# Nanobody variants against a bacterial carboxymuconolactone decarboxylase protein

The target is a bacterial carboxymuconolactone decarboxylase protein: MNAERYERGARMLAAVDGVAGLEVVETLAKSFPDFARYVVEFPFGDIYTREGLGLRERELATVAALCALGNALSQLRVHVHAALHVGCKPGEVVEVVMQMAVYAGFPAALNGLSVVREVFAETGIQLPLD

The starting nanobody, numbered sequentially along its chain, is: QLQLVETGGGLVKPGGSLRLSCVVSGFTVSERLMAWVRQAPGKELEWVSSIFADFGFTFYEDSVKGRFTISTDNAKNTLYLQMSSLKPEDTAVYYCARTLLGKSYILYWGQGTQVTVSS

The predicted pose of the binder on its target:
């Protein structure tokens, strides 16, 4: 166990998704403690801490990837929340998801917009945007 | 040299209050996930509360919510647990810990301080 790697990841996860992110990892750890550790160490400890891309850009790219996969909507929901938390504008999140109609087809984009609508309702963001 | 030293335990009647302190040397308390864990005689280790002070996040086990408050004094590099409305079920040795995942991955913990809640 590399404690510094984990702690670096936990700080990054807190910065990206707040207390909700840490709670998700604690819940996962009850059933799958090794996998919970991997979720913190590699994505957040190793990748997200790299200087080459800021957190806003990373979360927009993540939203794009999860939307395009089409079968990862529960994770897309997490990362729409995270994108807003790190300071992405609601309009930027919507634009990324709409863009996936070009590259992943209208079904994926429509499912992604449904997730965006749900998250915006939970966070008090009114649709349509100005 | 890493050291976590708990103090403030003692005997108290039900409904009473205690404040536990943990003076830490060797690392900065506010930068780490810190926890209080406890162990009653013959029982398994139980997570009580955690704090990530740099972010202002606090977490509480359900049975202590509203009765216990975790905090830090970063100038003194000290972790606290303010306990109130104490019950006999709170009787345990309390440990200050630097942890990765609550009680699952404790990196360092202190010698513990005994809290006894009895009539």
């Amino acid at each position: 166990m590399n404690a510094e790697r984990y702690e670096r990841g936990a700080r990054m996860l807190a910065a990206v998704d707040g207390v909700a992110g840490l709670e998700v990892v604690e819940t996962l750890a009850k059933s799958f403690p090794d996998f919970a550790r991997y979720v913190v160490e590699f994505p957040f400890g190793d990748i997200y801490t790299r200087e080459g891309l800021g957190l806003r850009e990373r979360e927009l790219a993540t939203v794009a990837a999860l939307c395009a996969l089409g079968n990862a909507l529960s994770q897309l929901r997490v990362h729409v929340h995270a994108a807003l938390h790190v300071g992405c504008k609601p309009g930027e999140v919507v634009e990324v998801v709409m863009q996936m109609a070009v590259y992943a087809g209208f079904p994926a984009a429509l499912n992604g917009l449904s997730v965006v609508r749900e998250v915006f309702a939970e966070t008090g963001i009114q649709l349509p945007l100005d | 040299q890493l050291q976590l030293v708990e103090t403030g335990g003692g005997l108290v009647k039900p409904g009473g209050s205690l404040r536990l302190s943990c003076v830490v040397s060797g690392f900065t308390v506010s930068e780490r996930l810190m926890a209080w864990v406890r162990q009653a005689p013959g029982k398994e280790l139980e997570w009580v509360s955690s704090i990530f002070a740099d972010f202002g996040f606090t977490f509480y086990e359900d049975s202590v919510k509203g009765r216990f408050t975790i905090s830090t004094d970063n100038a003194k590099n000290t972790l606290y647990l303010q306990m109130s409305s104490l019950k006999p079920e709170d009787t345990a040795v309390y440990y200050c810990a630097r942890t990765l995942l609550g009680k699952s991955y404790i990196l360092y913990w202190g010698q513990g301080t005994q809290v006894t809640v009895s009539s």

Every structure and outcome here is a computer prediction, and none is a laboratory measurement.

1. F57Y changes a residue in the binder's CDR2 loop that rests against target A14, G18, V19 and L22. In this variant, predicted recognition of the target is far better, and it becomes the incumbent, the design on which further substitutions are made. Tyrosine keeps the ring's contacts and adds a hydrogen bond to the backbone of A14, which probably anchors it. Elsewhere, binder K103 gains a backbone hydrogen bond to target E26, while binder Y105 loses its bond to target D34.

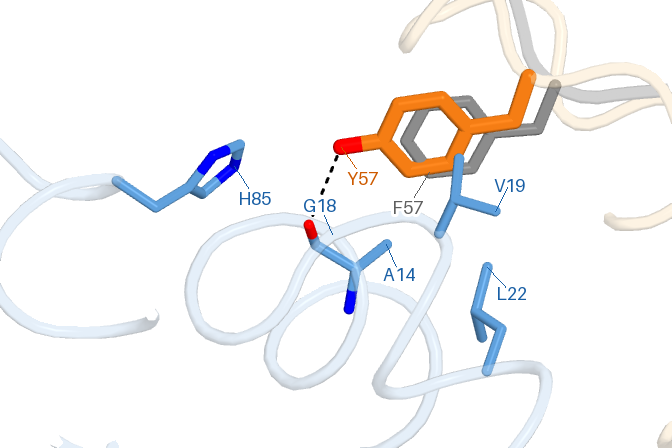
F57Y beside target A14, G18, V19, L22 and H85, with the old side chain in gray, the new one in orange and target residues in blue. Throughout, dashed lines are the polar contacts of just the one model drawn; only those that persist from model to model count as bonds in the text.

2. Y57N puts a small amide in place of the ring that covers target A14, G18, V19 and L22. The modeling suggests that this greatly loosens binding, so the incumbent stays. No reliable placement emerges for the binder. Asparagine can form hydrogen bonds, but it probably offers this nonpolar patch too little surface.

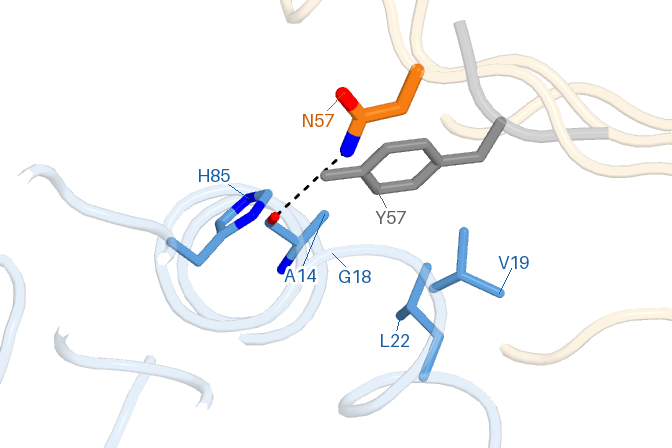
Y57N with target A14, G18, V19, L22 and H85.

3. L100N alters a CDR3 leucine that lies against target M1, A3, Y6 and E7. Summed up briefly, the prediction is far worse, and leucine stays. Asparagine keeps only Y6, and the hydrogen bonds from binder Y57 and K103 disappear, although binder L101 gains contacts. Losing nonpolar bulk here seems to unsettle the wider interface.

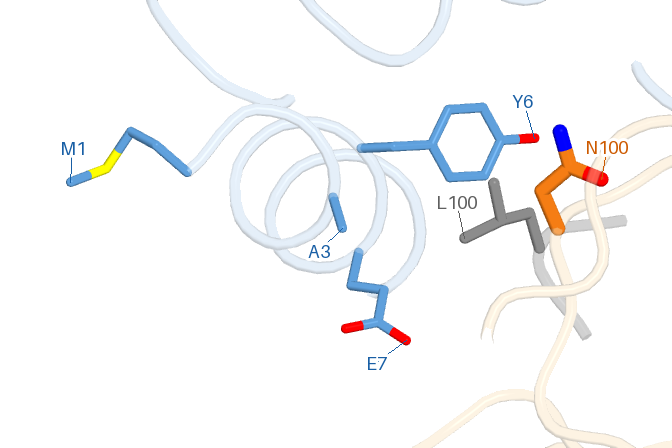
L100N with target M1, A3, Y6 and E7.

4. L107R introduces a positive charge where the binder's CDR3 touches target A3. Swapped into the incumbent, it impairs predicted binding and is dropped. Arginine still meets A3 and adds salt bridges to target E4 and E7, so the contacts do not explain the result. Possibly those bridges fail to repay the cost of ordering a flexible side chain and stripping away its water.

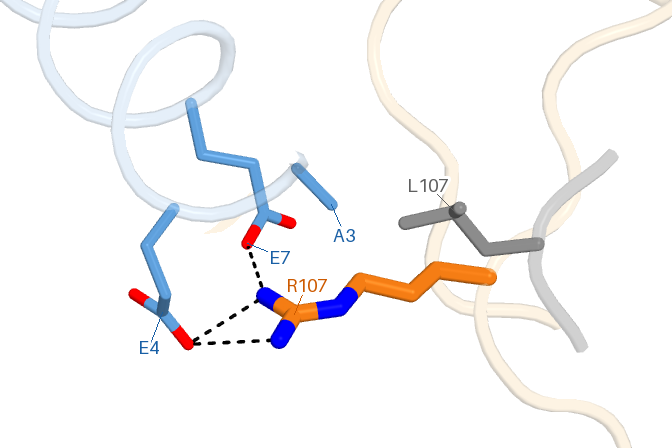
L107R with target A3, E4 and E7.

5. Y57S keeps a hydroxyl but removes the binder ring that meets target A14, G18, V19 and L22. Predicted recognition is far poorer in this candidate, and tyrosine stays. The binder finds no dependable position. Serine is probably too short either to cover the patch or to carry its hydroxyl to the A14 backbone.

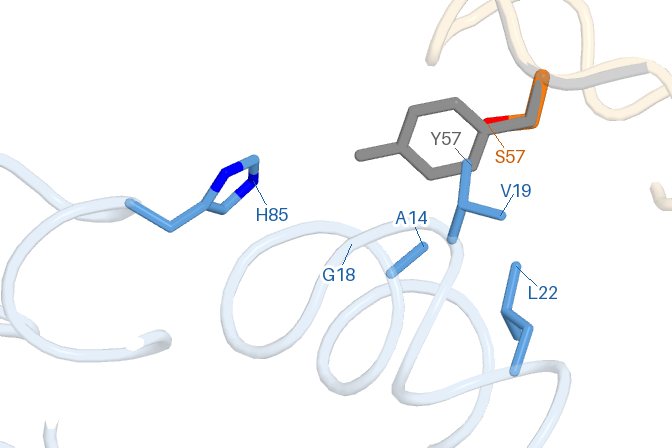
Y57S laid onto the earlier design's pose, with target A14, G18, V19, L22 and H85.

6. L100M offers a more flexible nonpolar side chain where the binder contacts target M1, A3, Y6 and E7. The modeled complex suggests essentially unchanged binding, so the incumbent keeps leucine. Methionine holds M1, A3 and Y6, loses E7 and adds a backbone hydrogen bond to Y6. Set beside L100N, this suggests that nonpolar bulk matters here.

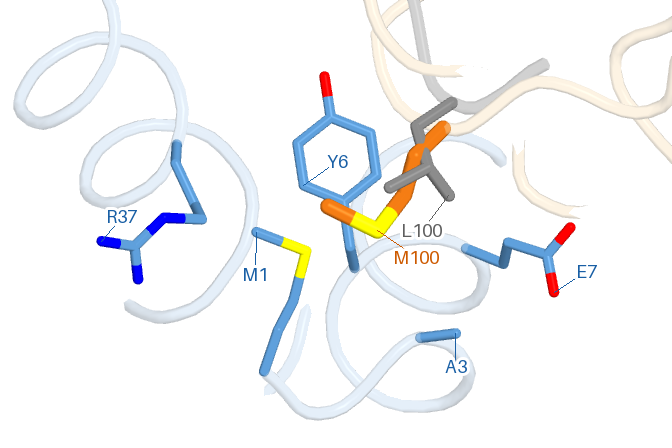
L100M with target M1, A3, Y6, E7 and R37.

7. Y57L places a branched hydrocarbon where the binder's tyrosine spans target A14, G18, V19 and L22. The computed verdict is far worse, and the substitution is discarded. The complex is too uncertain for its contacts to be read. Hydrophobicity alone appears insufficient, perhaps because leucine lacks a ring's reach and flat face.

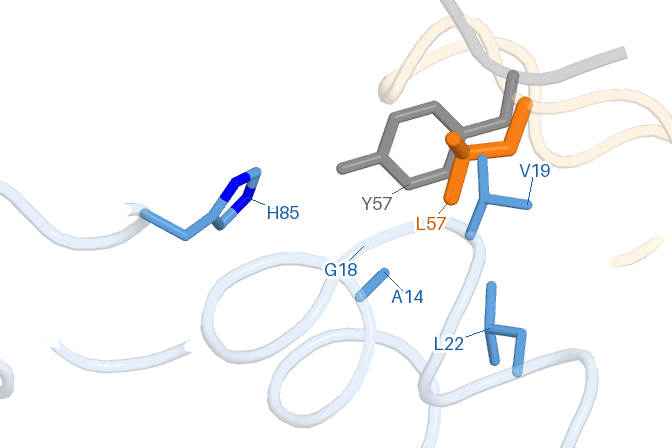
Y57L with target A14, G18, V19, L22 and H85.

8. Y57T exchanges the same tyrosine, with its bond to target A14, for a short, branched alcohol. The change sharply impairs predicted binding, leaving the incumbent in place. Threonine only grazes target V19 and L22, while binder F52, F55 and F59 lose target A14, A15 and V19, respectively. A ring at 57 may help seat the whole aromatic cluster of CDR2.

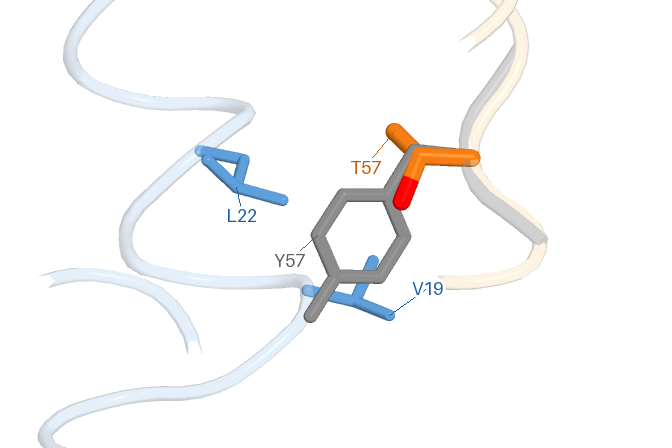
Y57T with target V19 and L22, the old binder laid onto the new pose.

9. E31Q removes the charge from a CDR1 residue that makes a backbone hydrogen bond to target R11. Predicted recognition is intact but no better, so glutamate stays. Glutamine makes the same bond, which fits a contact that depends little on the side chain.

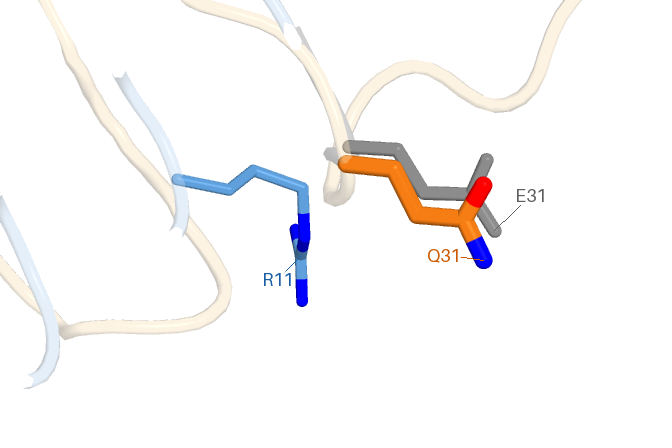
E31Q with target R11.

10. F59L replaces a CDR2 ring that sits against target V19, L22 and E23. The modeled complex points to much looser binding, and the incumbent stands. The binder shifts, with leucine meeting target E23 and E26. Binder D54 loses its salt bridge to target R11, and binder F52 and F55 also give up contacts. The ring's fit against V19 and L22 likely holds the loop in register.

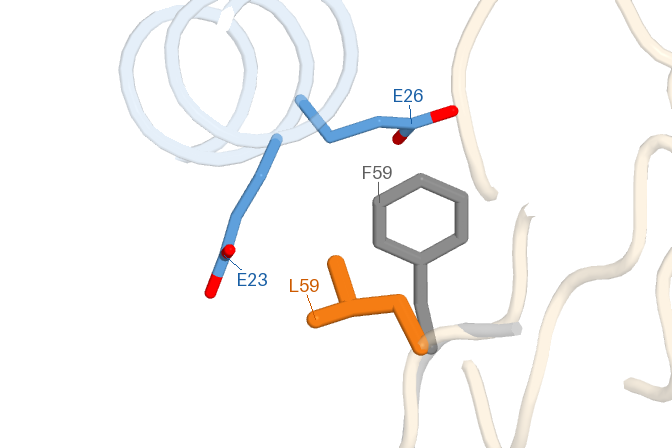
F59L with target E23 and E26, the old binder laid onto the new pose.

11. F59V puts a smaller nonpolar side chain at the binder position facing target V19, L22 and E23. In short, the prediction is far worse, and phenylalanine stays. Valine makes no consistent contact, while binder F52 loses target R11 and A14 and binder F55 loses target A15. Valine is probably too short to reach the surface.

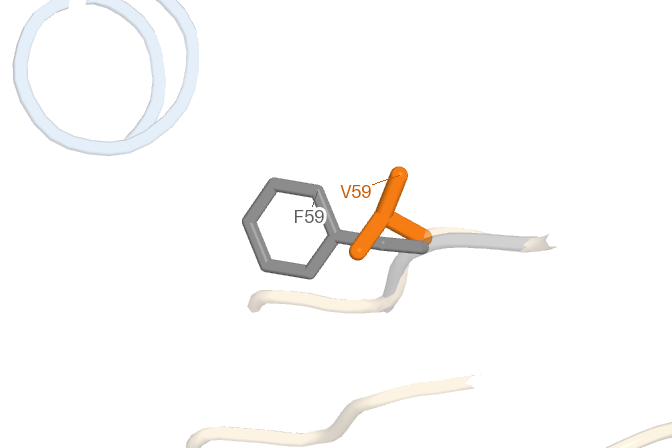
F59V, the old binder laid onto the new pose, with no target residue close enough to draw.

12. R32Y, L101G and K103R arrive together. In the incumbent, R32 of CDR1 forms a salt bridge with target E7, while in CDR3, L101 touches target A29 and K103 bonds to target E26 near the like-charged target K30. The combination boosts predicted binding and becomes the incumbent. Y32 now leans on E7, G101 only brushes target Y6 and E26, and R103 skims E26 and K30. Binder D54 also settles against target R11. These contacts offer no clear explanation, and no single substitution can take the credit.

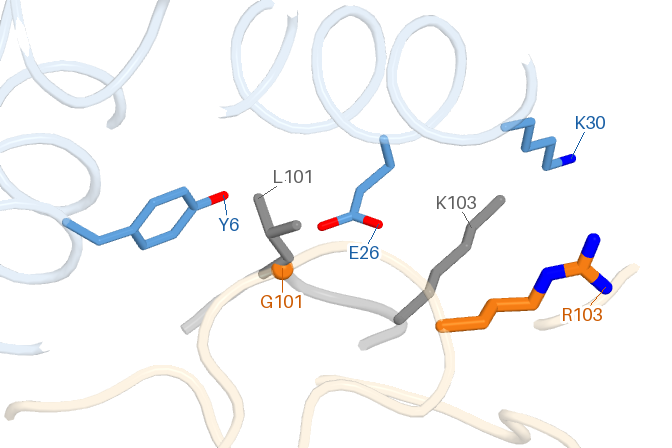
K103R and L101G with target Y6, E26 and K30, the old binder laid onto the new pose.

13. Y57F, F59Y and L100I alter CDR2 and CDR3 at once. In this incumbent, Y57 covers its usual patch and hydrogen-bonds to target A14 and H85, F59 meets target V19, L22 and E23, and L100 meets target A3, Y6 and E7. Predicted recognition is far poorer, and none of the substitutions is kept. No trustworthy arrangement emerges. Removing the hydroxyl at 57 plausibly contributes, given candidate 1, but the effects cannot be separated here.

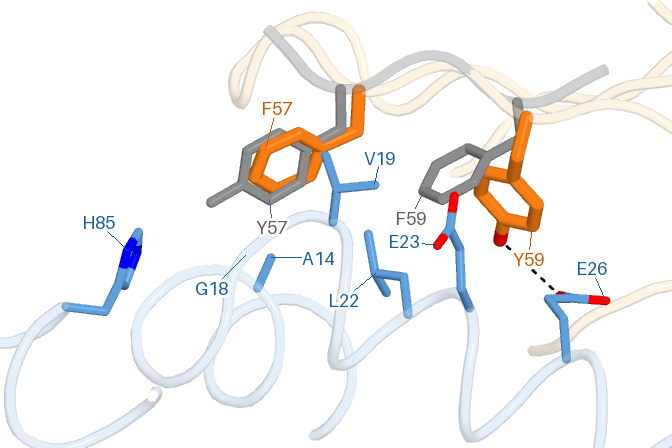
Y57F and F59Y with target A14, G18, V19, L22, E23, E26 and H85.

14. G101L returns leucine to a binder position where glycine makes only glancing contact with target Y6 and E26. The modeled complex suggests tighter binding, and this candidate becomes the incumbent. Leucine nestles among target Y6, A29, A36 and R37, probably burying surface that glycine leaves open. The gain in candidate 12 therefore seems to come from R32Y, K103R or both.

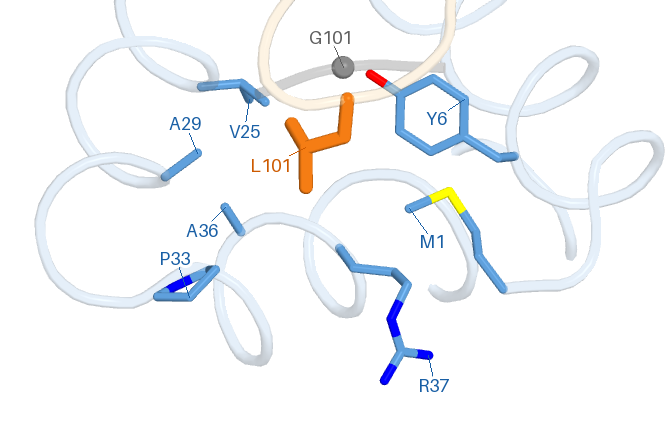
G101L with target M1, Y6, V25, A29, P33, A36 and R37.

15. R103H swaps out a binder arginine that now forms a salt bridge with target E23 and lies along target E26. In a word, the prediction is worse, so arginine stays. Histidine still touches E26, but the salt bridge goes, as does the backbone hydrogen bond from binder G102 to E26. A shorter, mostly neutral side chain likely suits these acidic residues less well.

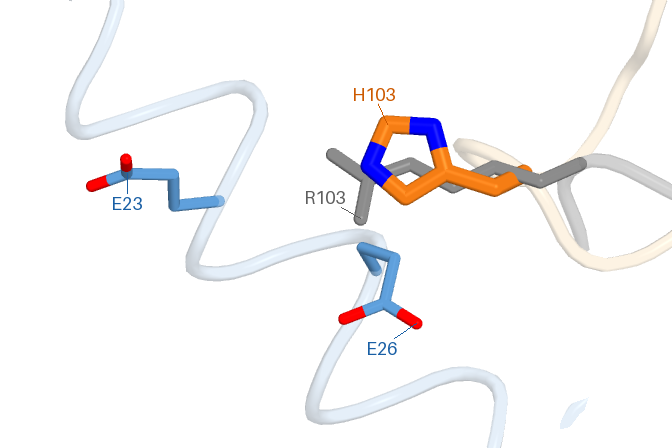
R103H with target E23 and E26.

16. F59Y, now on its own, adds a hydroxyl to the binder ring against target V19, L22 and E23. Placed in the incumbent, it severely impairs predicted binding and is rejected. Tyrosine keeps those contacts and reaches target E26, but binder R103 loses both its E23 salt bridge and its E26 contact. The hydroxyl may crowd arginine away from the acidic patch.

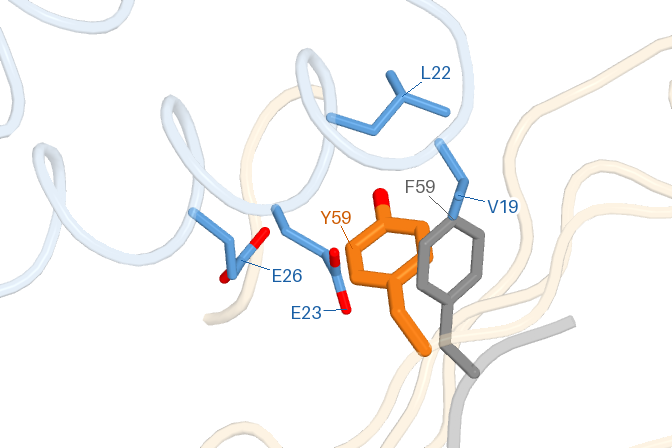
F59Y with target V19, L22, E23 and E26.

The best design overall is candidate 14, which carries R32Y, F57Y and K103R. Its interface is modeled with confidence, and its predicted binding is far better than that of the starting nanobody.

Its sequence is: QLQLVETGGGLVKPGGSLRLSCVVSGFTVSEYLMAWVRQAPGKELEWVSSIFADFGYTFYEDSVKGRFTISTDNAKNTLYLQMSSLKPEDTAVYYCARTLLGRSYILYWGQGTQVTVSS

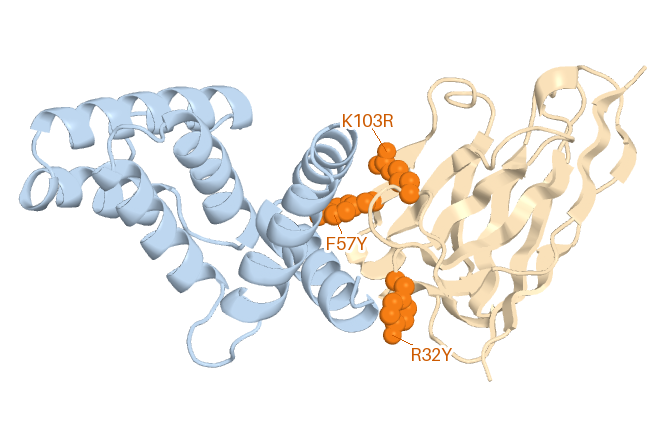
The whole final complex, with the target in pale blue, the binder in pale orange and side chains that differ from the start as orange spheres.

Against this target, the predictions favor an aromatic CDR2. Binder position 57 does best with tyrosine, whose ring covers target A14, G18, V19 and L22 and whose hydroxyl can bond to the backbone. Position 59 does best with phenylalanine against target V19, L22 and E23. Binder F52, D54 and F55 complete this face around target R11, though they are never varied here.

In CDR3, the predictions favor leucine or methionine at 100 and leucine at 101, both beside target Y6, with arginine at 103 facing target E23 and E26 and leucine at 107 on target A3. Target E7 is met by binder R98 and by Y32 of CDR1, neither tested alone, while binder position 31 accepts glutamate or glutamine.

The predictions argue against nonaromatic residues at binder positions 57 and 59, tyrosine at 59, asparagine at 100, glycine at 101, histidine at 103 and arginine at 107, even though that last substitution adds salt bridges.